Engineer: What is the target?

Analyst: An MmcQ/YjbR family DNA-binding protein from Xanthomonadaceae, possibly just one domain of it. The site spans strands, loops and some helix, mixing hydrophobic and positively charged side chains.

Engineer: The target sequence is MPARPKVDEKTLRGWMEGWPGVGTDVKWGNDLCFLVAGKMFCVHCLDGAGKGSLSFKVEDARFLELTDRPGFVPAPYLARAHWVKLDDPSALARAELQALLRRAYELILARLPKKTQRELAG

The starting binder, a nanobody numbered sequentially along its chain, is QVQLQESGGGLVQAGGSLRLSCAASAAIFEFYIVGWYRQAPGKERAAAAAAGGDGNTWAADSVKGRFTISRDNAKNTVYLQMNSLKPEDTAVYYCAAYDVRELGGDYWGQGTQVTVSS

Predicted structure:
């Protein structure tokens, strides 16, 4: 597969902005953060050496498995919390990437107070 | 809750140096990304430098080569060594911390004034 469509800011917003409770914020220079009820689940680097990369939360049990795959590394700054970084998101099949991002959202959603979870489900 | 206390600000002549410190009250400091923001008069607050608990550091282009961030996890402290200071570095410098486990909200210090005279 010589070229998959670029996974850029527009694509990510199209996938995730419609998910209940999702907002965005730019932190620490040029990091576009996707949040659910104010808590980060995914970070997209907009500029600099890591431009285009995607970091996101994974299950604790999957951290070692995922970071052993080509193209995945422990996320700088966030590895202690079991975040991974995908240097080139377009190298991954789109359906698999979307499933990983959906799972990141669900992991963080599940940590929210139960009242908040119910509010977002309605 | 994390409390952050900045120190080390003051008045210095252009070309001089200052070292800012940010002491944090945190149970497990290694889970915090700690950085420095600055706000010059009439300007928006801007990130200057940051240090992760894993040893990664970052500095904005405007200060790269002149400012060095470091951290001492045993003392729950982050330092900003500011060399070759210029009048445009005059600002209130704020320490900020982000808990990578909580994944939301920043903690902020009260700020320390740095004034660089020409």
């Amino acid at each position: 597969m010589p070229a998959r469509p670029k996974v850029d800011e527009k694509t990510l917003r199209g996938w995730m902005e419609g998910w209940p409770g999702v907002g965005t914020d730019v932190k620490w220079g040029n990091d576009l953060c996707f949040l659910v009820a104010g808590k980060m689940f995914c970070v997209h680097c907009l500029d600099g050496a890591g431009k285009g990369s995607l970091s996101f939360k994974v299950e604790d049990a999957r951290f070692l498995e995922l970071t052993d795959r080509p193209g995945f590394v422990p996320a700088p700054y966030l590895a202690r919390a079991h975040w991974v970084k995908l240097d080139d998101p377009s190298a991954l099949a789109r359906a698999e990437l979307q499933a990983l991002l959906r799972r990141a959202y669900e992991l963080i959603l599940a940590r929210l107070p139960k009242k908040t979870q119910r509010e977002l489900a309605g | 809750q994390v409390q952050l206390q900045e120190s080390g600000g003051g008045l210095v002549q252009a070309g001089g140096s200052l070292r800012l410190s940010c002491a944090a009250s945190a149970a497990i400091f290694e889970f915090y990304i700690v950085g420095w923001y600055r706000q010059a008069p009439g300007k928006e607050r801007a990130a200057a430098a940051a240090a992760g608990g894993d040893g990664n550091t970052w500095a904005a282009d405007s200060v790269k080569g002149r400012f060095t961030i470091s951290r001492d996890n045993a003392k729950n402290t982050v330092y900003l060594q500011m060399n070759s200071l210029k009048p445009e570095d005059t600002a209130v410098y704020y320490c900020a911390a982000y808990d990578v486990r909580e994944l939301g909200g920043d903690y902020w210090g009260q700020g320390t004034q740095v004034t660089v005279s020409s």

How do they meet?

Analyst: The binder's CDR1 reaches target Trp28, Tyr77 and Arg80, and CDR2 lies beside target Tyr77. CDR3 covers target Met40, Leu78 and Trp83, with salt bridges to target Lys27 and Lys39. All structures and binding effects here are computed rather than measured, and may be mistaken.

Engineer: Asn56 in CDR2 rests against target Tyr77, and Glu102 in CDR3 holds target Lys39 by a salt bridge and a backbone hydrogen bond. What does Asn56Ser/Glu102Asp do to binding?

Analyst: It weakens predicted binding, and the pose becomes uncertain. Both side chains shorten, perhaps costing reach, but neither can be blamed alone.

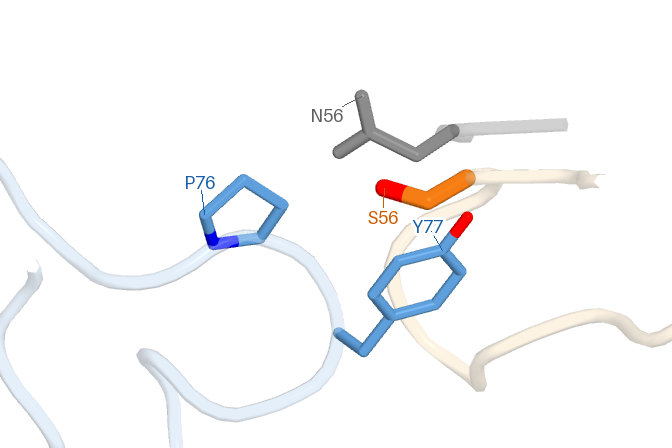
Asn56Ser near target Pro76 and Tyr77, with the old side chain gray, the new one orange and target residues blue. These views use one predicted model apiece and draw its polar contacts as dashes; the text follows the consensus of the predictions, so the two can differ.

Engineer: Phe31 in CDR1 leans on target Arg80, Asn56 on target Tyr77, and Gly104 in CDR3 grazes target Gly38 and Lys39. True or false: Phe31Arg/Asn56Asp/Gly104Tyr binds less tightly than the current lead, our starting design.

Analyst: True, far less tightly by prediction, with no reliable placement. Arginine facing target Arg80 may be repelled, among other possibilities.

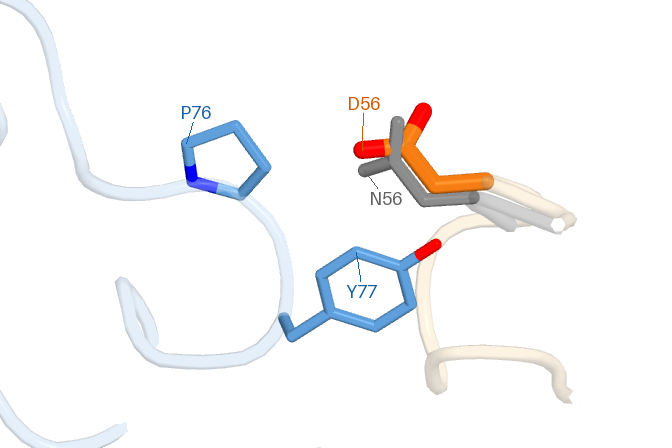
Asn56Asp near target Pro76 and Tyr77, overlaid on the earlier pose.

Engineer: Val100 in CDR3 contacts target Leu78 and Ala81, and Glu102 pairs with target Lys39. How does Val100Ile/Glu102Asp look?

Analyst: Promising: predicted binding improves, and this becomes the current lead. Ile100 also reaches target Arg80, while Asp102 keeps the salt bridge without the backbone hydrogen bond. Binder Leu103 gains target Leu78, though contacts with target Trp28 and Gly29 fade. Isoleucine's extra carbon may fill the hydrophobic patch better, but neither edit is isolated.

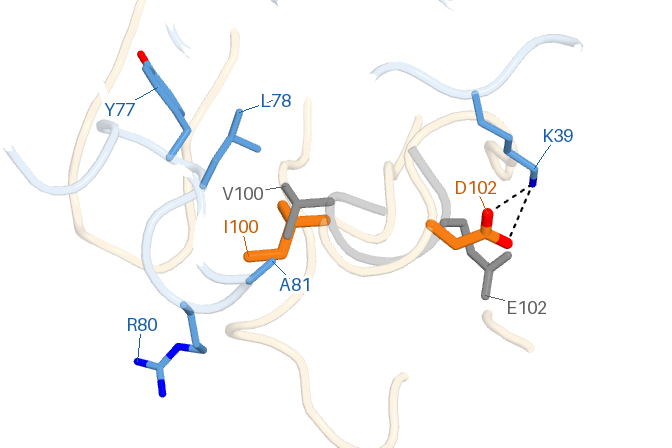
Val100Ile/Glu102Asp with target Lys39, Leu78, Arg80 and Ala81.

Engineer: In this lead, Tyr98 in CDR3 only brushes target Trp28, and Gly104 brushes target Gly38 and Lys39. Would Tyr98Ala/Gly104Pro be preferred?

Analyst: No, the lead is predicted to bind far better, and the variant finds no dependable pose. Losing a ring or stiffening the backbone with proline could disturb CDR3.

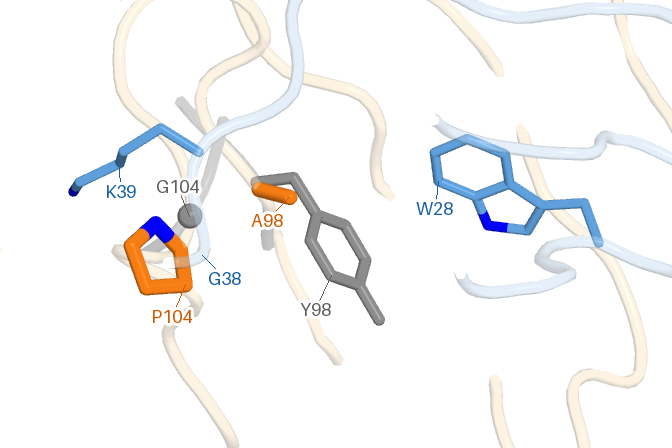
Tyr98Ala/Gly104Pro near target Trp28, Gly38 and Lys39, overlaid on the earlier pose.

Engineer: Asp54 in CDR2 hydrogen-bonds to the backbone of target Tyr77. Leu103 nestles against target Met40, Leu78 and Trp83, and Gly104 skims target Lys39. What does Asp54Asn/Leu103Met/Gly104Ser do?

Analyst: It greatly weakens predicted binding and leaves the pose unresolved. The edits look mild, but a lost charge or flexible methionine replacing branched leucine might spoil a close fit.

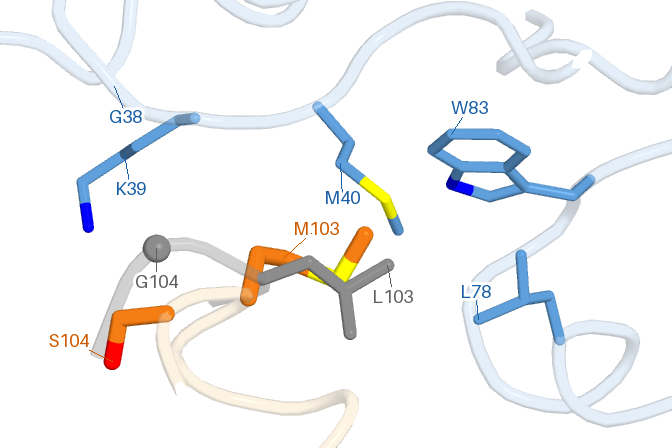
Leu103Met/Gly104Ser with target Lys39, Met40, Leu78 and Trp83.

Engineer: Phe31 meets target Arg80, and Asp54 bonds to target Tyr77. True or false: Phe31Ser/Asp54Lys binds less tightly than the current lead.

Analyst: True, much less tightly in the prediction, with no trustworthy pose. Serine offers arginine no flat face, and lysine cannot accept hydrogen bonds as aspartate does. Either could matter.

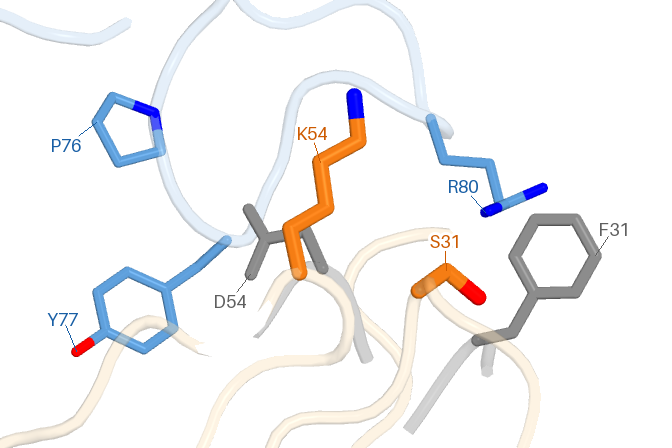
Phe31Ser/Asp54Lys near target Tyr77 and Arg80, overlaid on the earlier pose.

Engineer: Phe31 sits against target Arg80, Trp58 in CDR2 hardly reaches target Trp28 and Tyr77, and Asp102 pairs with target Lys39. How does Phe31Tyr/Trp58Asn/Asp102Glu look?

Analyst: Promising: modelled binding improves, making this the current lead, with Ile100 retained. Tyr31 stays on target Arg80, Asn58 hydrogen-bonds to target Tyr77, and Glu102 trades the salt bridge for a backbone hydrogen bond to target Lys39. Binder Ile33 and Tyr98 regain target Trp28, and Tyr98 adds target Lys27, while Leu103 loses target Leu78. Swapping a loosely engaged ring for a small polar partner plausibly helps, though the credit is shared.

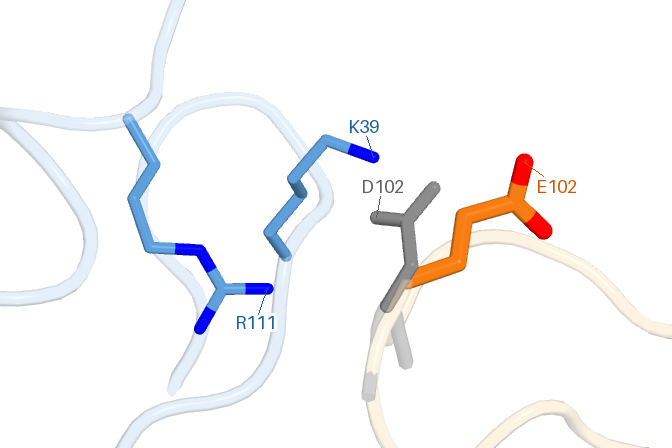
Asp102Glu with target Lys39 and Arg111.

Engineer: Asn58 now bonds to target Tyr77, Ile100 covers target Leu78 and Ala81, and Gly104 skims target Gly38 and Lys39. Would Asn58Ser/Ile100Arg/Gly104Ala be preferred?

Analyst: No, the lead is expected to bind far better, and this variant cannot be placed reliably. Serine may fall short of target Tyr77, and arginine brings charge to a hydrophobic patch.

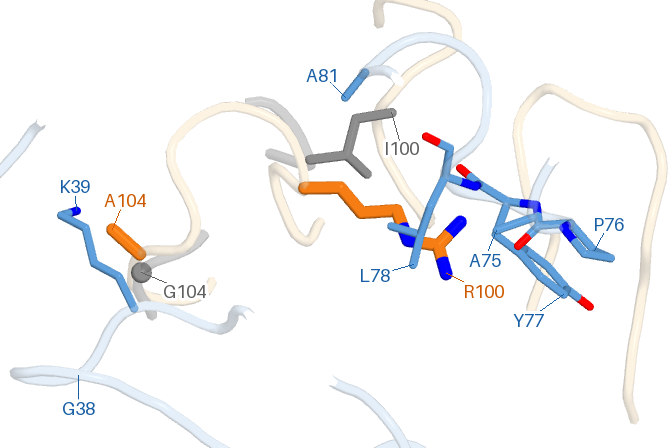
Ile100Arg/Gly104Ala near target Lys39, Leu78 and Ala81, overlaid on the earlier pose.

Engineer: Tyr31 contacts target Arg80, Tyr98 spans target Lys27, Trp28 and Met40, and Ile100 meets target Leu78 and Ala81. What does Tyr31Leu/Tyr98Lys/Ile100Val do?

Analyst: Predicted binding falls steeply, and no clear pose emerges. Valine was accommodated at the start, so I suspect the lost rings, or the new lysine beside target Lys27.

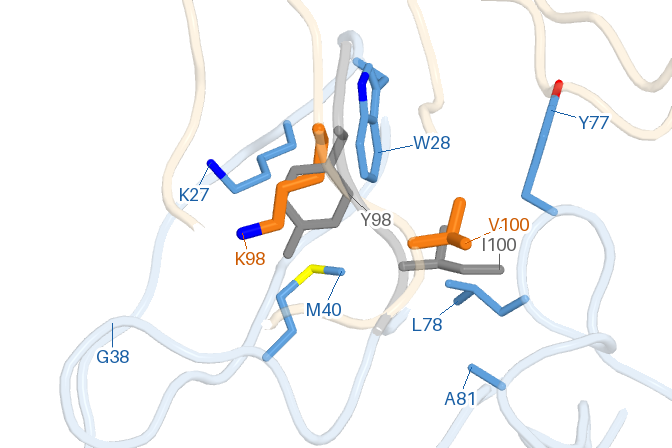
Tyr98Lys/Ile100Val with target Lys27, Trp28, Met40 and Leu78.

Engineer: Ala51 in CDR2 just grazes target Tyr77, and Tyr98 lies across target Lys27, Trp28 and Met40. True or false: Ala51Thr/Tyr98Met binds less tightly than the current lead.

Analyst: True, predicted binding is weaker. Thr51 remains peripheral. Met98 keeps target Trp28 and Met40 but misses Lys27, and binder Leu103 slips off target Lys39. Methionine seems to supply the ring's hydrophobicity without its breadth.

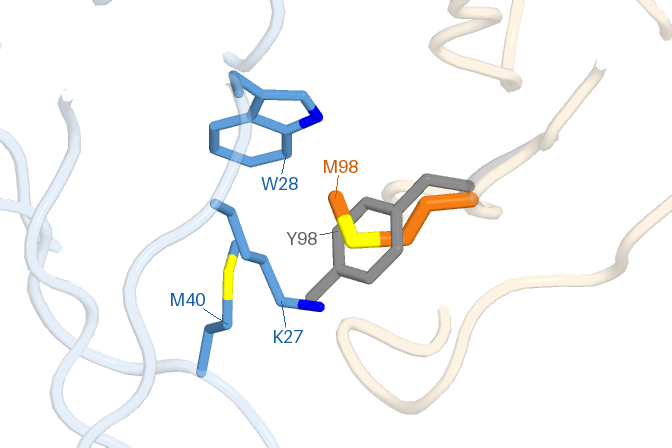
Tyr98Met with target Lys27, Trp28 and Met40.

Engineer: Asp54 and Asn58 both hydrogen-bond to target Tyr77, and Asn56 touches target Pro76 and Tyr77. How does Asp54Val/Asn56Met/Asn58Trp look?

Analyst: Poor; predicted binding deteriorates sharply, with no settled pose. Making this polar stretch hydrophobic probably sacrifices the hydrogen bonds that position CDR2.

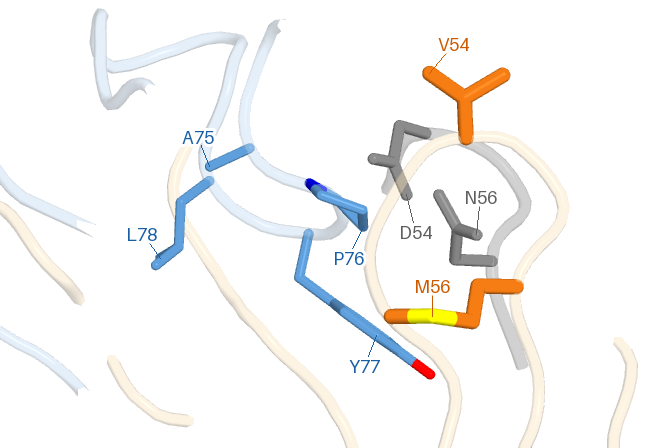
Asp54Val/Asn56Met near target Pro76 and Tyr77, overlaid on the earlier pose.

Engineer: Ile100 rests on target Leu78 and Ala81, and Arg101 in CDR3 has a backbone hydrogen bond with target Arg111. Would Ile100Lys/Arg101Leu be preferred?

Analyst: No, the prediction strongly favors the lead and leaves this pose in doubt. Leucine could in principle keep a backbone bond, so charge on the hydrophobic patch is the likelier problem.

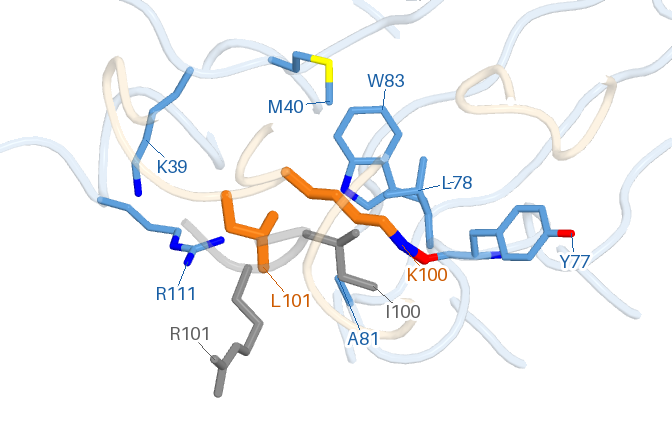
Ile100Lys/Arg101Leu with target Leu78, Ala81 and Arg111.

Engineer: Tyr98 contacts target Lys27, Trp28 and Met40, and Arg101 bonds to target Arg111. What does Tyr98Thr/Arg101Ser do?

Analyst: It weakens predicted binding greatly, and the binder shifts. Thr98 only brushes target Trp28, and Ser101 loses its bond, just skimming target Leu78. Binder Thr57 loses a backbone hydrogen bond to target Tyr77, and Ile100 leaves target Ala81. The larger side chains may brace the whole interface.

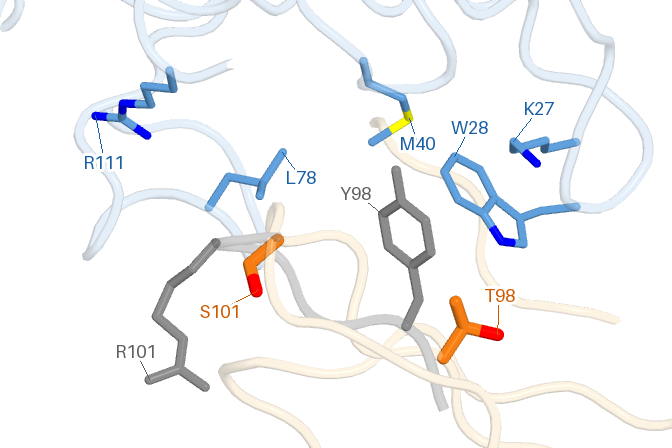
Tyr98Thr/Arg101Ser with target Trp28, Met40, Leu78 and Arg111.

Engineer: Tyr31 leans on target Arg80, and Gly104 grazes target Gly38 and Lys39. True or false: Tyr31Phe/Gly104Arg binds less tightly than the current lead.

Analyst: False; predicted binding is roughly equal, and the lead stays. Phe31 keeps target Arg80, and Arg104 only brushes target Lys39. Binder Ile33 loses target Trp28, Tyr98 loses target Lys27, and Leu103 loses its backbone hydrogen bond with target Met40. The contacts don't explain why that costs nothing notable. Still, the hydroxyl at 31 appears dispensable, and 104 need not be glycine.

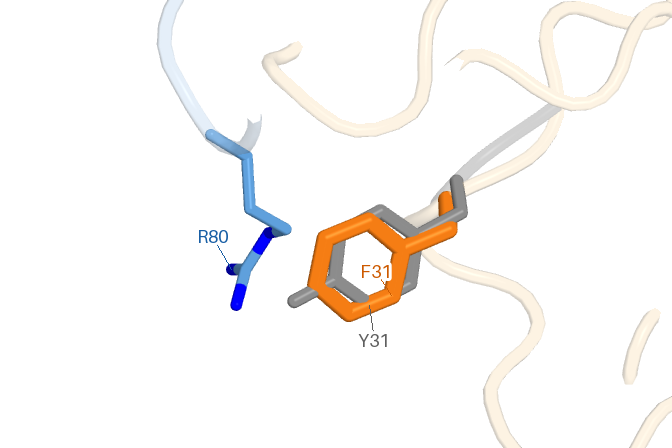
Tyr31Phe with target Arg80.

Engineer: Asn58 bonds to target Tyr77, and Ile100 covers target Leu78 and Ala81. How does Asn58Leu/Ile100Asn look?

Analyst: Poor; computed binding drops a long way, without a credible pose. Leucine's side chain cannot hydrogen-bond and asparagine is ill suited to a greasy surface, so both may be mismatched.

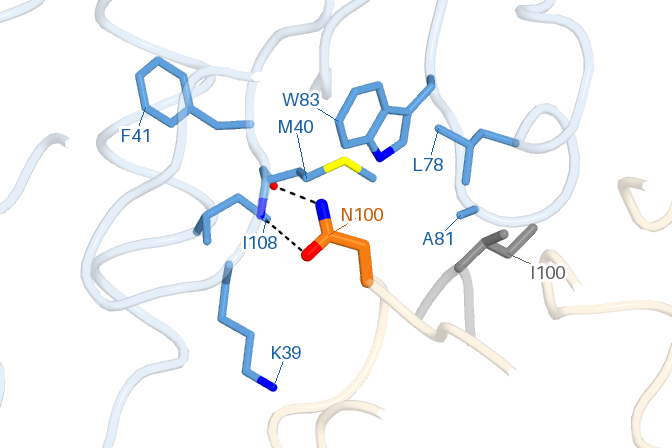
Ile100Asn with target Met40, Leu78, Ala81 and Trp83.

Engineer: Binder Ile28 in CDR1 has no lasting target contact, Tyr31 meets target Arg80, and Asn58 bonds to target Tyr77. Would Ile28Arg/Tyr31Leu/Asn58Trp be preferred?

Analyst: No, the lead is predicted to bind much better. Arg28 stays unengaged, Leu31 still touches target Arg80, and Trp58 meets target Trp28 instead of bonding to Tyr77. Binder Tyr98 loses target Lys27, and Leu103 loses target Lys39. The missing hydrogen bond and the missing ring at 31 are both plausible causes.

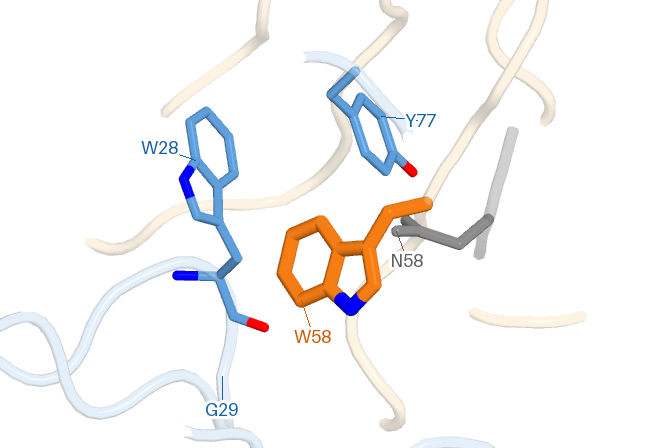
Asn58Trp with target Trp28, Gly29 and Tyr77.

Engineer: Ala51 skims target Tyr77, Asp54 bonds to that residue's backbone, and Tyr98 spans target Lys27, Trp28 and Met40. What does Ala51Ser/Asp54Tyr/Tyr98Trp do?

Analyst: It greatly weakens predicted binding, leaving the placement uncertain. Tyrosine probably cannot reproduce aspartate's bond, and tryptophan may be too bulky at 98.

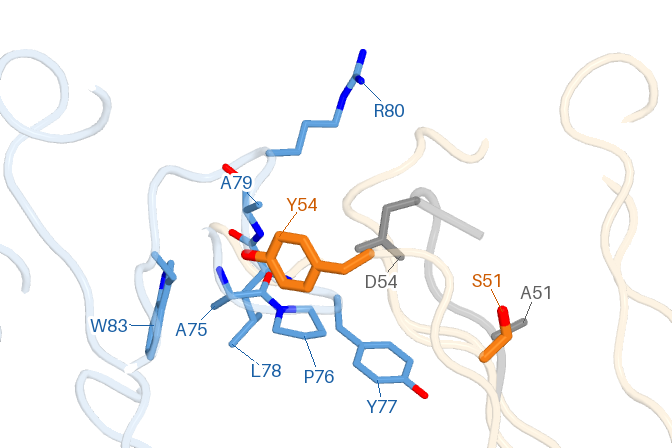
Ala51Ser/Asp54Tyr near target Pro76, Tyr77 and Arg80, overlaid on the earlier pose.

Engineer: Which design is best overall?

Analyst: The one carrying Phe31Tyr/Trp58Asn/Val100Ile, with the original Glu102 restored. It is predicted to bind far better than the start, with a confidently modelled interface. Its sequence is QVQLQESGGGLVQAGGSLRLSCAASAAIFEYYIVGWYRQAPGKERAAAAAAGGDGNTNAADSVKGRFTISRDNAKNTVYLQMNSLKPEDTAVYYCAAYDIRELGGDYWGQGTQVTVSS

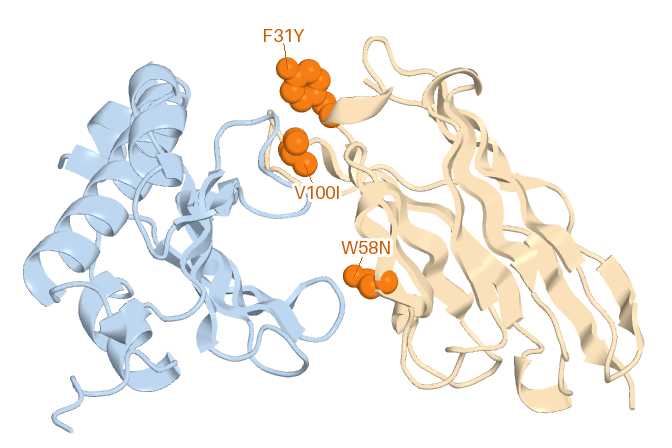
The final complex, target pale blue and binder pale orange, with side chains that differ from the start as orange spheres.

Engineer: So what does this target want from a binder?

Analyst: The predictions favor a hydrophobic CDR3 center: Tyr98 across target Lys27, Trp28 and Met40, Ile100 on target Leu78 and Ala81, and Leu103 against target Met40 and Trp83. Around it, binder Arg101 and Glu102 make backbone hydrogen bonds to target Arg111 and Lys39, and Asp106 pairs with target Lys27. They also favor an aromatic ring at binder position 31 against target Arg80, and compact polar residues, Asp54, Asn56 and Asn58, around target Tyr77.

They disfavor charged or polar side chains at binder position 100, replacing Tyr98, and making the polar CDR2 stretch hydrophobic. Because every design combines edits, these preferences are inferred from patterns across designs.